# Designing a minibinder against PilF

The site on the Tfp pilus assembly protein PilF mixes acidic and basic side chains with aromatic and aliphatic ones. A binder has to cover the nonpolar surface without leaving the surrounding charges stripped of water and unpartnered. All structures and binding effects here are computed, and none has been measured.

Target sequence, possibly one domain of the protein: MPKPGTEGSSVHRKLPKVKRVQTDDERVDEDLKVAKFYMRDDNLPGAYLRAQDAVKTQPDYSAAHYALAEIAQKMKKKDEAIAEFQTYLKLDPDGERAKEAHKALDQLK

Starting binder, 78 residues: QKKERESSEDKIKMVDELYMRKKQALKELKKNGKLDEEIQEKIKELFNNFVEQVIEAPPGTNFEKYKIEFQEALDKLQ

Predicted starting complex, target first:
Amino acid sequence: MPKPGTEGSSVHRKLPKVKRVQTDDERVDEDLKVAKFYMRDDNLPGAYLRAQDAVKTQPDYSAAHYALAEIAQKMKKKDEAIAEFQTYLKLDPDGERAKEAHKALDQLK
Amino acid sequence: QKKERESSEDKIKMVDELYMRKKQALKELKKNGKLDEEIQEKIKELFNNFVEQVIEAPPGTNFEKYKIEFQEALDKLQ
Repeated sequence: MPKPGTEGSSVHRKLPKVKRVQTDDERVDEDLKVAKFYMRDDNLPGAYLRAQDAVKTQPDYSAAHYALAEIAQKMKKKDEAIAEFQTYLKLDPDGERAKEAHKALDQLK
Repeated sequence: QKKERESSEDKIKMVDELYMRKKQALKELKKNGKLDEEIQEKIKELFNNFVEQVIEAPPGTNFEKYKIEFQEALDKLQ
């Protein structure tokens, strides 16, 4: 017997599964969650693809740039990592990851 | 022609598919007592190679063949 108001029902109502267009916010949230999972599960190229999509979708969202920078750094894409950490700091100089971004830049430069 | 959004979605779906097939192959090898460090590294390298091809593919690339070729290569390693 289907449960009314279950988590599945709530997900269907908020994020319908049938061919609706995700909002940019929803798309970027998914991208960053999956990228984080892929980084932990030995899929750096998949994480990179997701972080690229997040940056392309919301280019002014600092967290997307930080994610791409971190992944690029792990992949040894030095110039891209530097550029993305710098973009993060430009967008969010006092952000939650600003200290880490500065530290990463010191190590990469 | 679809937008960059649809092209990116096709790549994302294919990478997720390759990842799931890699995990299934590793799971079956472990279940059968055949998973060792050498074959695990070979599967990882095979997976990374295919994912990079997907990422670098031009828009409109037919990814159905990637799935088939990847699975065939996985089967050869098992």

The binder initially meets the target with two helices. On helix 1, Arg5 and Glu9 pair with target Asp24 and Arg27, while Lys11, Ile12 and Val15 gather around target Leu49. Binder Asp16 reaches target Tyr38 and Arg50, and binder Tyr19 lies among the target's aromatic rings. Helix 2 covers target Asp42, Asn43 and Pro45.

Every substitution is in the binder. Each round is built on and compared with the working design, the best one up to that point.

## Round 1: Lys22Arg + Ile55Ala

Lys22Arg + Ile55Ala is predicted to strengthen binding, and the pair enters the working design. On helix 1, Lys22 only grazes target Asp41 and Asp42, whereas arginine forms a salt bridge with Asp42 and a hydrogen bond to its backbone. A guanidinium group has the reach and the donors to do both. On helix 2, Ala55 gives up target Pro45, and binder Ile12 also loses target Leu49. Arginine is the likelier source of the gain, though it is not tested alone.

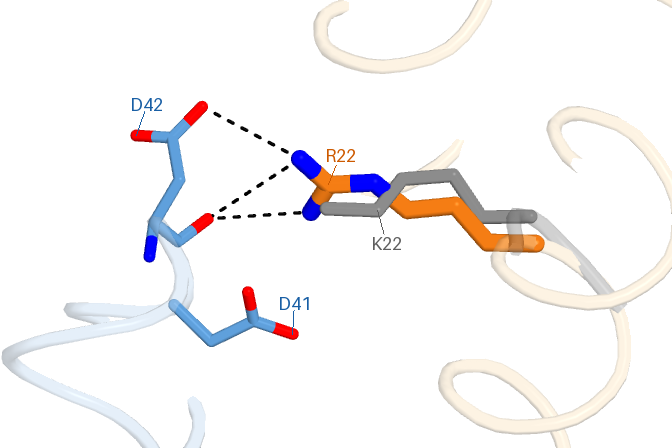
Lys22Arg beside target Asp41 and Asp42, with the old side chain gray, the new one orange and target residues blue. The close-ups each come from a single predicted structure, whose polar contacts are dashed; the text counts only contacts that most of the models share.

## Round 2: Phe47Leu + Asn48Ser

With Phe47Leu + Asn48Ser, the binder is predicted to bind much more weakly. On helix 2, Phe47 rests against target Asn43, which leucine hardly reaches; position 48 skims target Pro45 as either residue. Binder Arg22 gains a salt bridge to target Asp41 but loses its backbone hydrogen bond to Asp42. The cost may lie in this rearrangement around the target loop, and cannot be assigned to either substitution.

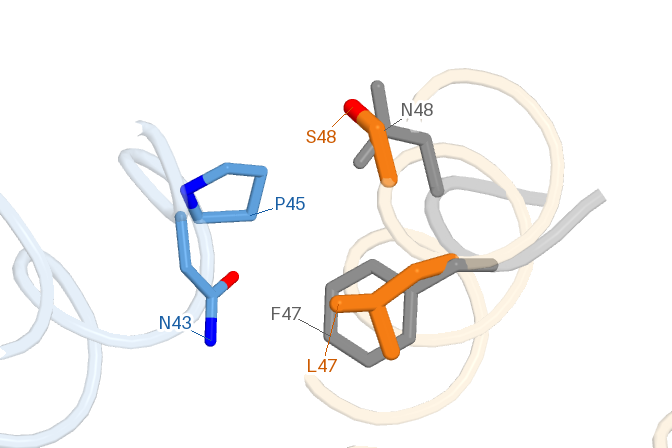
Phe47Leu and Asn48Ser with target Asn43 and Pro45.

## Round 3: Glu9Asp + Tyr19Val + Lys23Leu

Glu9Asp + Tyr19Val + Lys23Leu is computed to be strongly unfavorable. Binder Tyr19 nestles against target Phe37, Tyr38, Asp41 and Asn43 and hydrogen-bonds to Asp41; valine, short and without a hydroxyl, keeps only faint contact. Leu23 cannot replace the lysine's salt bridge to Asp41, and binder Arg22 loses its backbone hydrogen bond. Asp9 still pairs with target Arg27, although it sits near the negative target Asp53. The losses around Asp41 probably dominate.

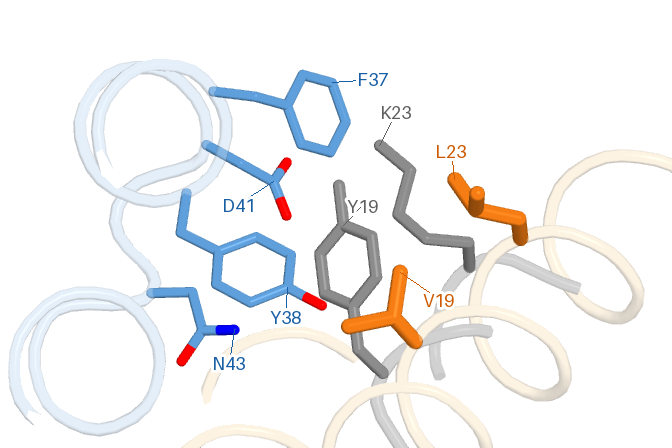
Tyr19Val and Lys23Leu with target Phe37, Tyr38, Asp41 and Asn43.

## Round 4: Lys2Glu + Arg22Ala

Lys2Glu + Arg22Ala makes the binder far less likely to bind, by the model. Alanine removes the salt bridge and backbone hydrogen bond to target Asp42, while binder position 2 stays clear of the target. The missing arginine is the visible explanation in this background, but both substitutions also make the binder more negative, which may suit an aspartate-rich site poorly.

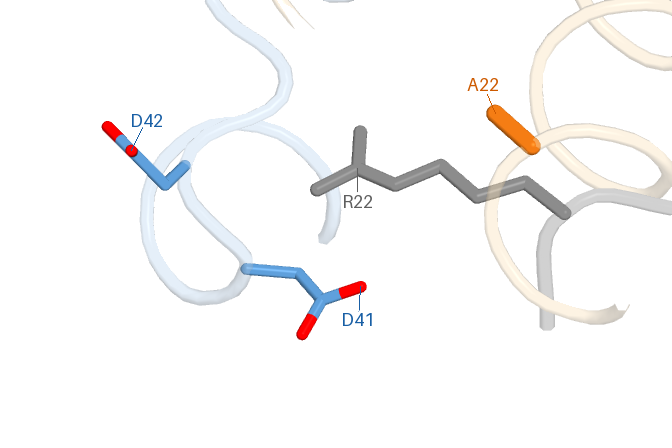
Arg22Ala beside target Asp41 and Asp42.

## Round 5: Ile12Thr + Arg22Lys

Ile12Thr + Arg22Lys is predicted to weaken binding. Binder Ile12 lies against target Arg50 and Asp53; the smaller, more polar threonine touches Leu49 and Arg50 instead. Lys22 keeps the positive charge but finds no lasting partner, and binder Lys44 no longer leans on target Asp42. Charge alone apparently does not reproduce arginine's contacts, though threonine may share the cost.

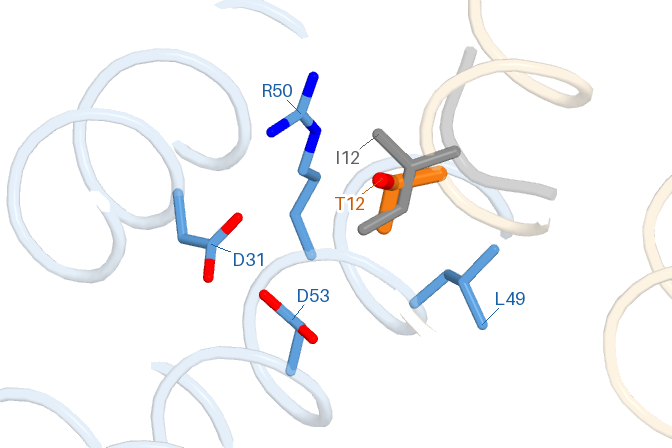
Ile12Thr among target Asp31, Leu49, Arg50 and Asp53.

## Round 6: Arg22Lys + Asp36Ser + Phe47Ser

The model finds Arg22Lys + Asp36Ser + Phe47Ser less likely to bind. Lys22 pairs with target Asp41 in place of Asp42, Ser47 leaves target Asn43, and position 36, in a binder loop, remains outside the interface. The binder settles differently: its Ile12, Val15 and Asn48 pick up contacts, but its Tyr19 loses the hydrogen bond to Asp41. The new contacts seem not to repay the old.

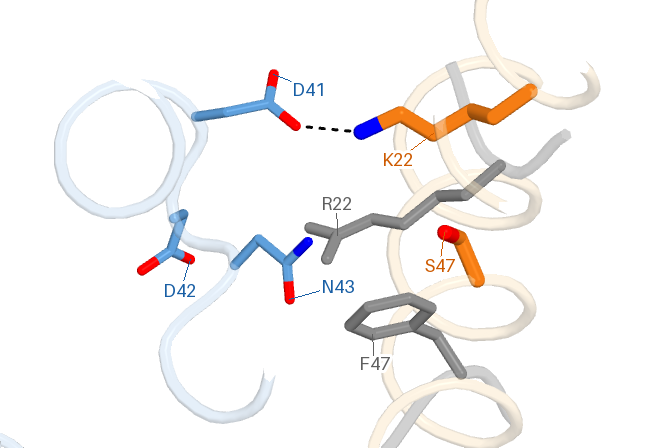
Arg22Lys and Phe47Ser with target Asp41, Asp42 and Asn43.

## Round 7: Arg22Ala + Gln24Ala + Phe47Ala

For Arg22Ala + Gln24Ala + Phe47Ala, the prediction is much weaker binding. The alanines at 22 and 47 abandon target Asp42 and Asn43; binder Gln24 has no contact to lose. The binder moves, its Lys44 ceases to lie against Asp42, and its Arg5 finds the backbone of target Gln22. In this variant, a looser hold on the loop may be what lets it slide.

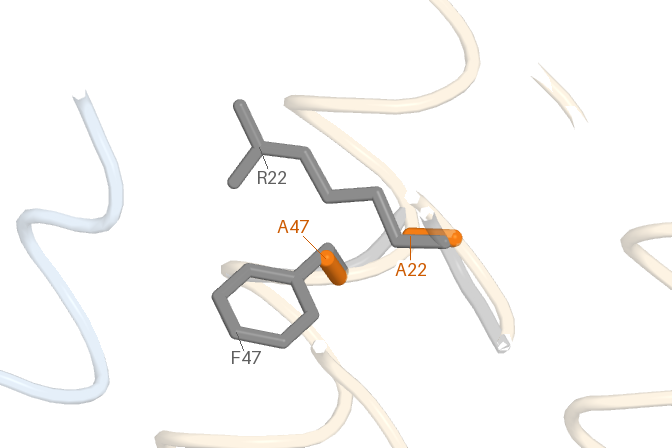
Arg22Ala and Phe47Ala, with the old binder laid onto the new pose and no target residue near enough to draw.

## Round 8: Glu9Gln + Lys44Ala

Glu9Gln + Lys44Ala is computed to be unfavorable. Gln9 stays against target Arg27 but, being neutral, cannot form the salt bridge. Ala44, on helix 2, drops both the charge pairing and the side-chain contact with target Asp42. Either loss could account for the result, and a new contact between binder Ile12 and target Leu49 does not compensate.

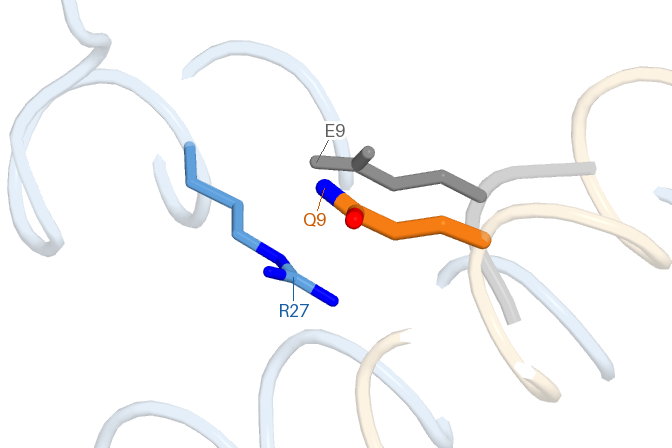
Glu9Gln beside target Arg27.

## Round 9: Ser8His + Tyr19Ala

Ser8His + Tyr19Ala is predicted to weaken binding severely. The model cannot place this binder reliably, so its contacts cannot be read. Histidine puts a bulky ring where serine hydrogen-bonds to target Asp53, and alanine removes the ring that fits against target Phe37 and Tyr38. Together with round 3, this points toward Tyr19, without clearing histidine.

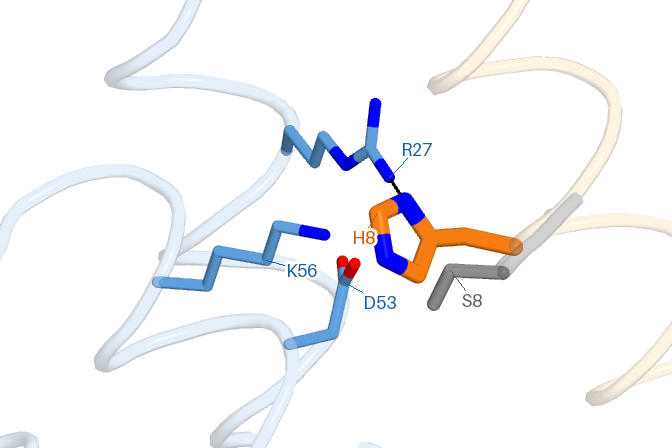
Ser8His with target Arg27, Asp53 and Lys56.

## Round 10: Arg5Glu + Tyr19Ile + Val51Trp

Binding is predicted to be far weaker with Arg5Glu + Tyr19Ile + Val51Trp. Again no dependable placement emerges. Glu5 would bring a negative charge to target Asp24, Ile19 lacks tyrosine's flat ring and hydroxyl, and Trp51 may be too large for valine's place against target Pro45. Any of these could be responsible.

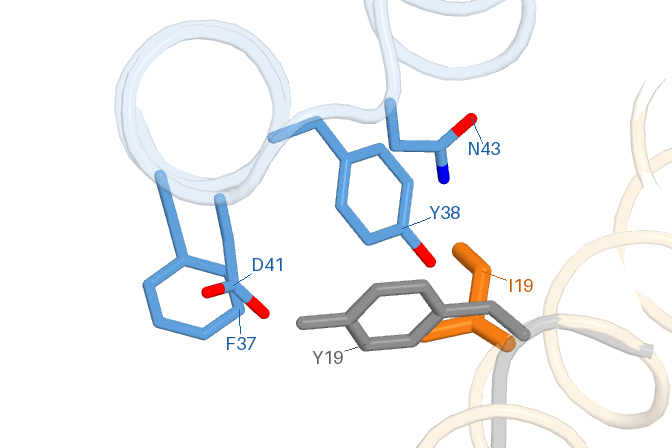
Tyr19Ile, with the variant laid onto the earlier design's pose, near target Phe37, Tyr38, Asp41 and Asn43.

## Round 11: Glu9Arg + Lys23Pro

Glu9Arg + Lys23Pro is computed to be highly unfavorable. At binder position 9, attraction to target Arg27 becomes a meeting of positive charges. Pro23 gives up the salt bridge to target Asp41 and, lacking a backbone NH, may distort helix 1. Consistent with that, neighboring Arg22 loses its hydrogen bond to the target backbone.

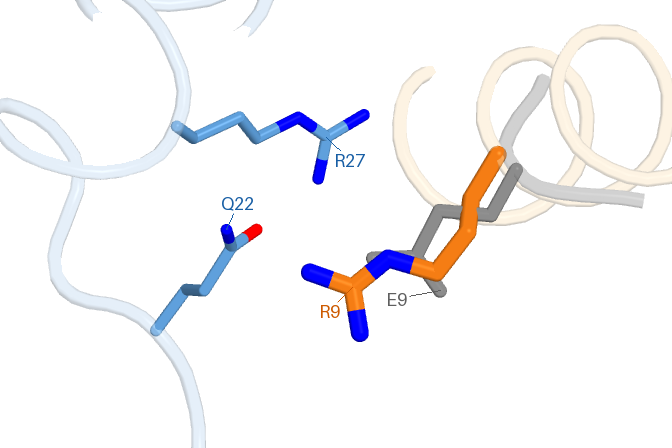
Glu9Arg with target Gln22 and Arg27.

## Round 12: Glu9Asp + Val51Met + Ala55Ile

With Glu9Asp + Val51Met + Ala55Ile, the binder is predicted to bind more tightly, and all three are carried forward. Where Ala55 only brushes target Leu49, the restored isoleucine covers Pro45, Tyr48 and Leu49. Met51 keeps contact with target Pro45, the shorter Asp9 preserves the salt bridge to target Arg27, and binder Lys11 gains contact with Leu49. Fuller burial of the nonpolar patch is a plausible reason, though no substitution is isolated.

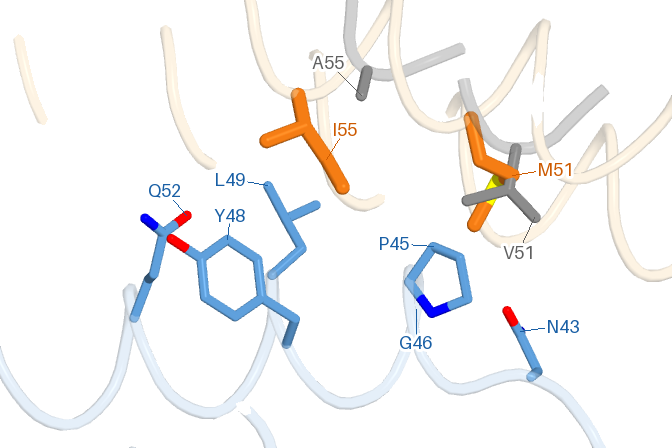
Ala55Ile and Val51Met with target Asn43, Pro45, Gly46, Tyr48, Leu49 and Gln52.

## Round 13: Glu6Gln + Asn62Asp

Glu6Gln + Asn62Asp leaves predicted binding essentially unchanged, and the working design stays. Neither position 6 on helix 1 nor position 62 in a binder loop engages the target, before or after, and the net charge is the same.

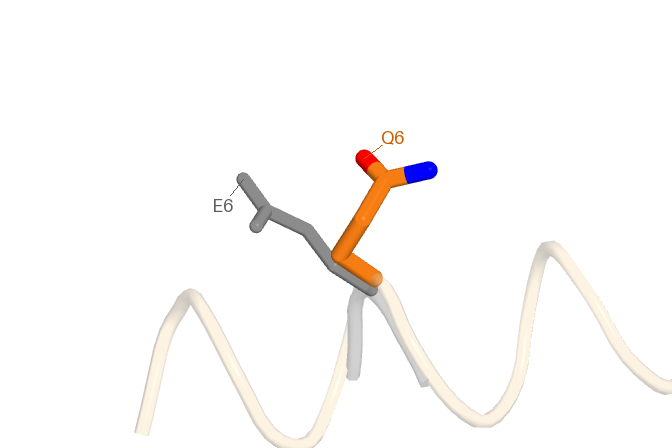
Glu6Gln, with no target residue near enough to draw.

## Round 14: Lys23Tyr + Asn48Arg

By the model, Lys23Tyr + Asn48Arg is much less likely to bind. Tyr23 trades the salt bridge to target Asp41 for contact with target Pro2, and Arg48 loses asparagine's light touch on target Pro45. Binder Arg22 lets go of target Asp42, and binder Lys44 no longer rests against it. The damage seems to spread across the acidic loop.

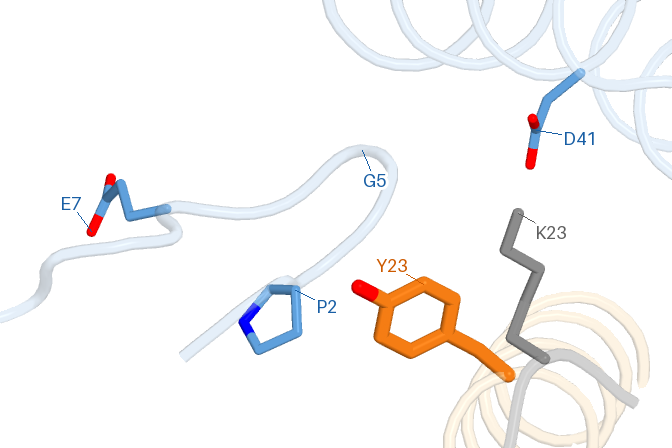
Lys23Tyr with target Pro2, Gly5, Glu7 and Asp41.

## Round 15: Lys23Pro + Lys44Ile

A large loss in binding is predicted for Lys23Pro + Lys44Ile. The salt bridges these lysines make to target Asp41 and Asp42 disappear, and the binder repositions, drawing its Tyr19 off target Phe37 and Tyr38. Binder Val15 now reaches target Pro45 and binder Glu56 pairs with target Lys77, evidently to little benefit. Lost charge and proline's strain on the helix may both contribute.

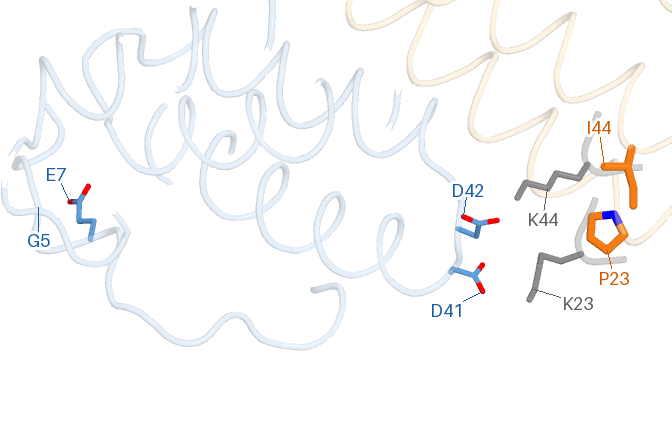
Lys23Pro and Lys44Ile with target Gly5, Glu7, Asp41 and Asp42.

## Round 16: Ser8Thr + Leu46Lys

Ser8Thr + Leu46Lys is computed to be favorable and joins the working design. Thr8 rests against target Asp53 where serine makes a hydrogen bond, and binder Ile12 loses contact with that residue. Position 46 on helix 2 does not engage the target in either form. The contacts do not explain the gain; added positive charge near an acidic site is one possibility.

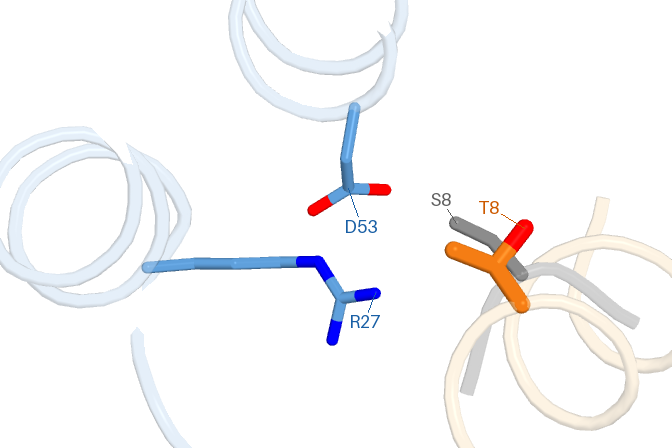
Ser8Thr with target Arg27 and Asp53.

## Round 17: Phe47Tyr + Asn48Met + Met51Ile

Phe47Tyr + Asn48Met + Met51Ile is predicted to weaken binding sharply. Locally it looks attractive: Tyr47 adds a hydrogen bond to target Asn43, Met48 and Ile51 both lie against target Pro45, and binder Asp16 pairs with target Arg50. However, binder Arg22 loses its hold on target Asp42, and binder Lys11 leaves target Leu49. Extra bulk on helix 2 may disturb the seating of helix 1.

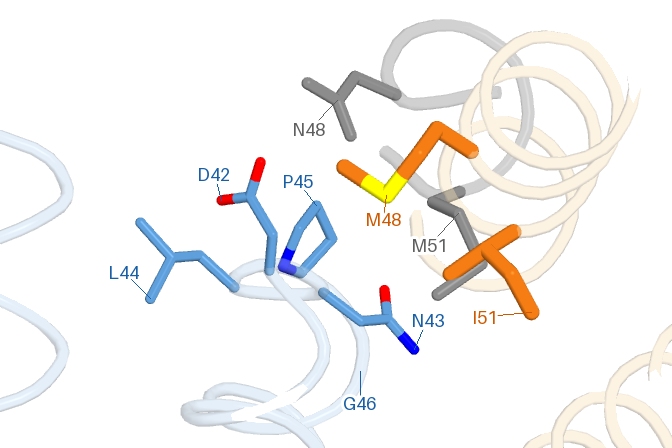
Met51Ile and Asn48Met with target Asp42, Asn43, Leu44, Pro45 and Gly46.

## Round 18: Arg5Ala + Asn48Met

With Arg5Ala + Asn48Met, the binder is predicted to bind far more weakly. Ala5 loses the salt bridge to target Asp24, which may outweigh relief from the nearby positive charge of target Arg27. Met48 again settles on target Pro45, while binder Ile55 loses target Leu49. Since methionine also appears in round 17, the blame cannot rest on Ala5 alone.

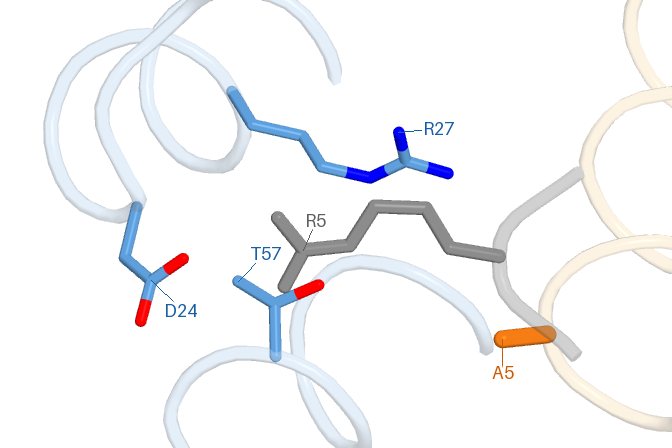
Arg5Ala with target Asp24, Arg27 and Thr57.

## Round 19: Arg22Ala + Lys44Ser + Phe47Ala

Arg22Ala + Lys44Ser + Phe47Ala is computed to be roughly neutral and is not adopted. These positions all lose their contacts with target Asp42 or Asn43, while binder Met51 reaches Asn43 and binder Glu52 meets target Pro45. The contacts hardly explain the contrast with rounds 4 and 7. Perhaps the fuller packing of Met51 and Ile55 now makes these side chains dispensable.

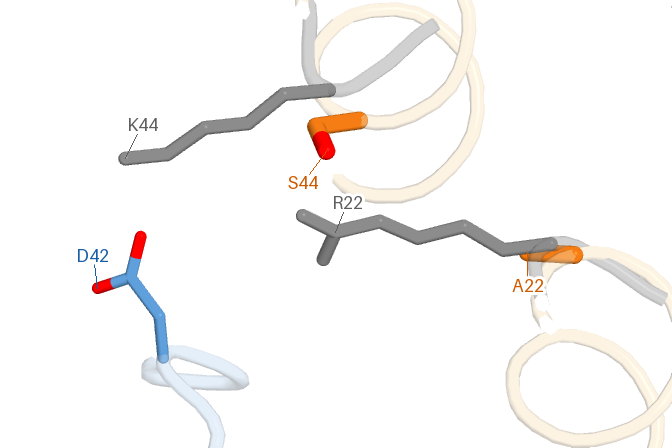
Arg22Ala and Lys44Ser beside target Asp42.

## The final design

The best design overall comes from round 16 and differs from the start by Ser8Thr + Glu9Asp + Lys22Arg + Leu46Lys + Val51Met. It is predicted to bind much more tightly than the starting binder, with a confidently modelled interface.

Final sequence: QKKERESTDDKIKMVDELYMRRKQALKELKKNGKLDEEIQEKIKEKFNNFMEQVIEAPPGTNFEKYKIEFQEALDKLQ

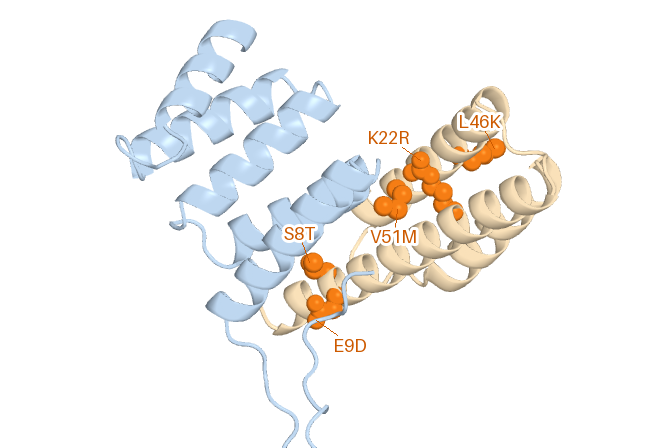
The final complex, with the target pale blue, the binder pale orange and side chains that differ from the start as orange spheres.

## What this target wants

The predictions favor tyrosine at binder position 19, with its ring against target Phe37 and Tyr38 and a hydrogen bond to Asp41, and lysine at 23 to pair with that same aspartate. Every variant replacing either is predicted to bind far more weakly, although each carries other substitutions.

Around target Pro45 and Leu49, the model favors substantial nonpolar side chains: binder Met51 and Ile55, alongside Ile12 and Val15. At the far end of the site it favors complementary charges, with binder Arg5 facing target Asp24 and an acid at position 9 facing target Arg27. Binder Arg22, Lys44 and Phe47 cover target Asp42 and Asn43. Arginine appears preferable to lysine at 22, but in the final background this trio can be trimmed together with little predicted effect.

The predictions argue against charge reversals at binder positions 5 and 9, small or aliphatic residues at 19, and proline in helix 1. They also counsel keeping binder Asn48: despite its marginal contact, every variant that changes it is computed to be strongly unfavorable.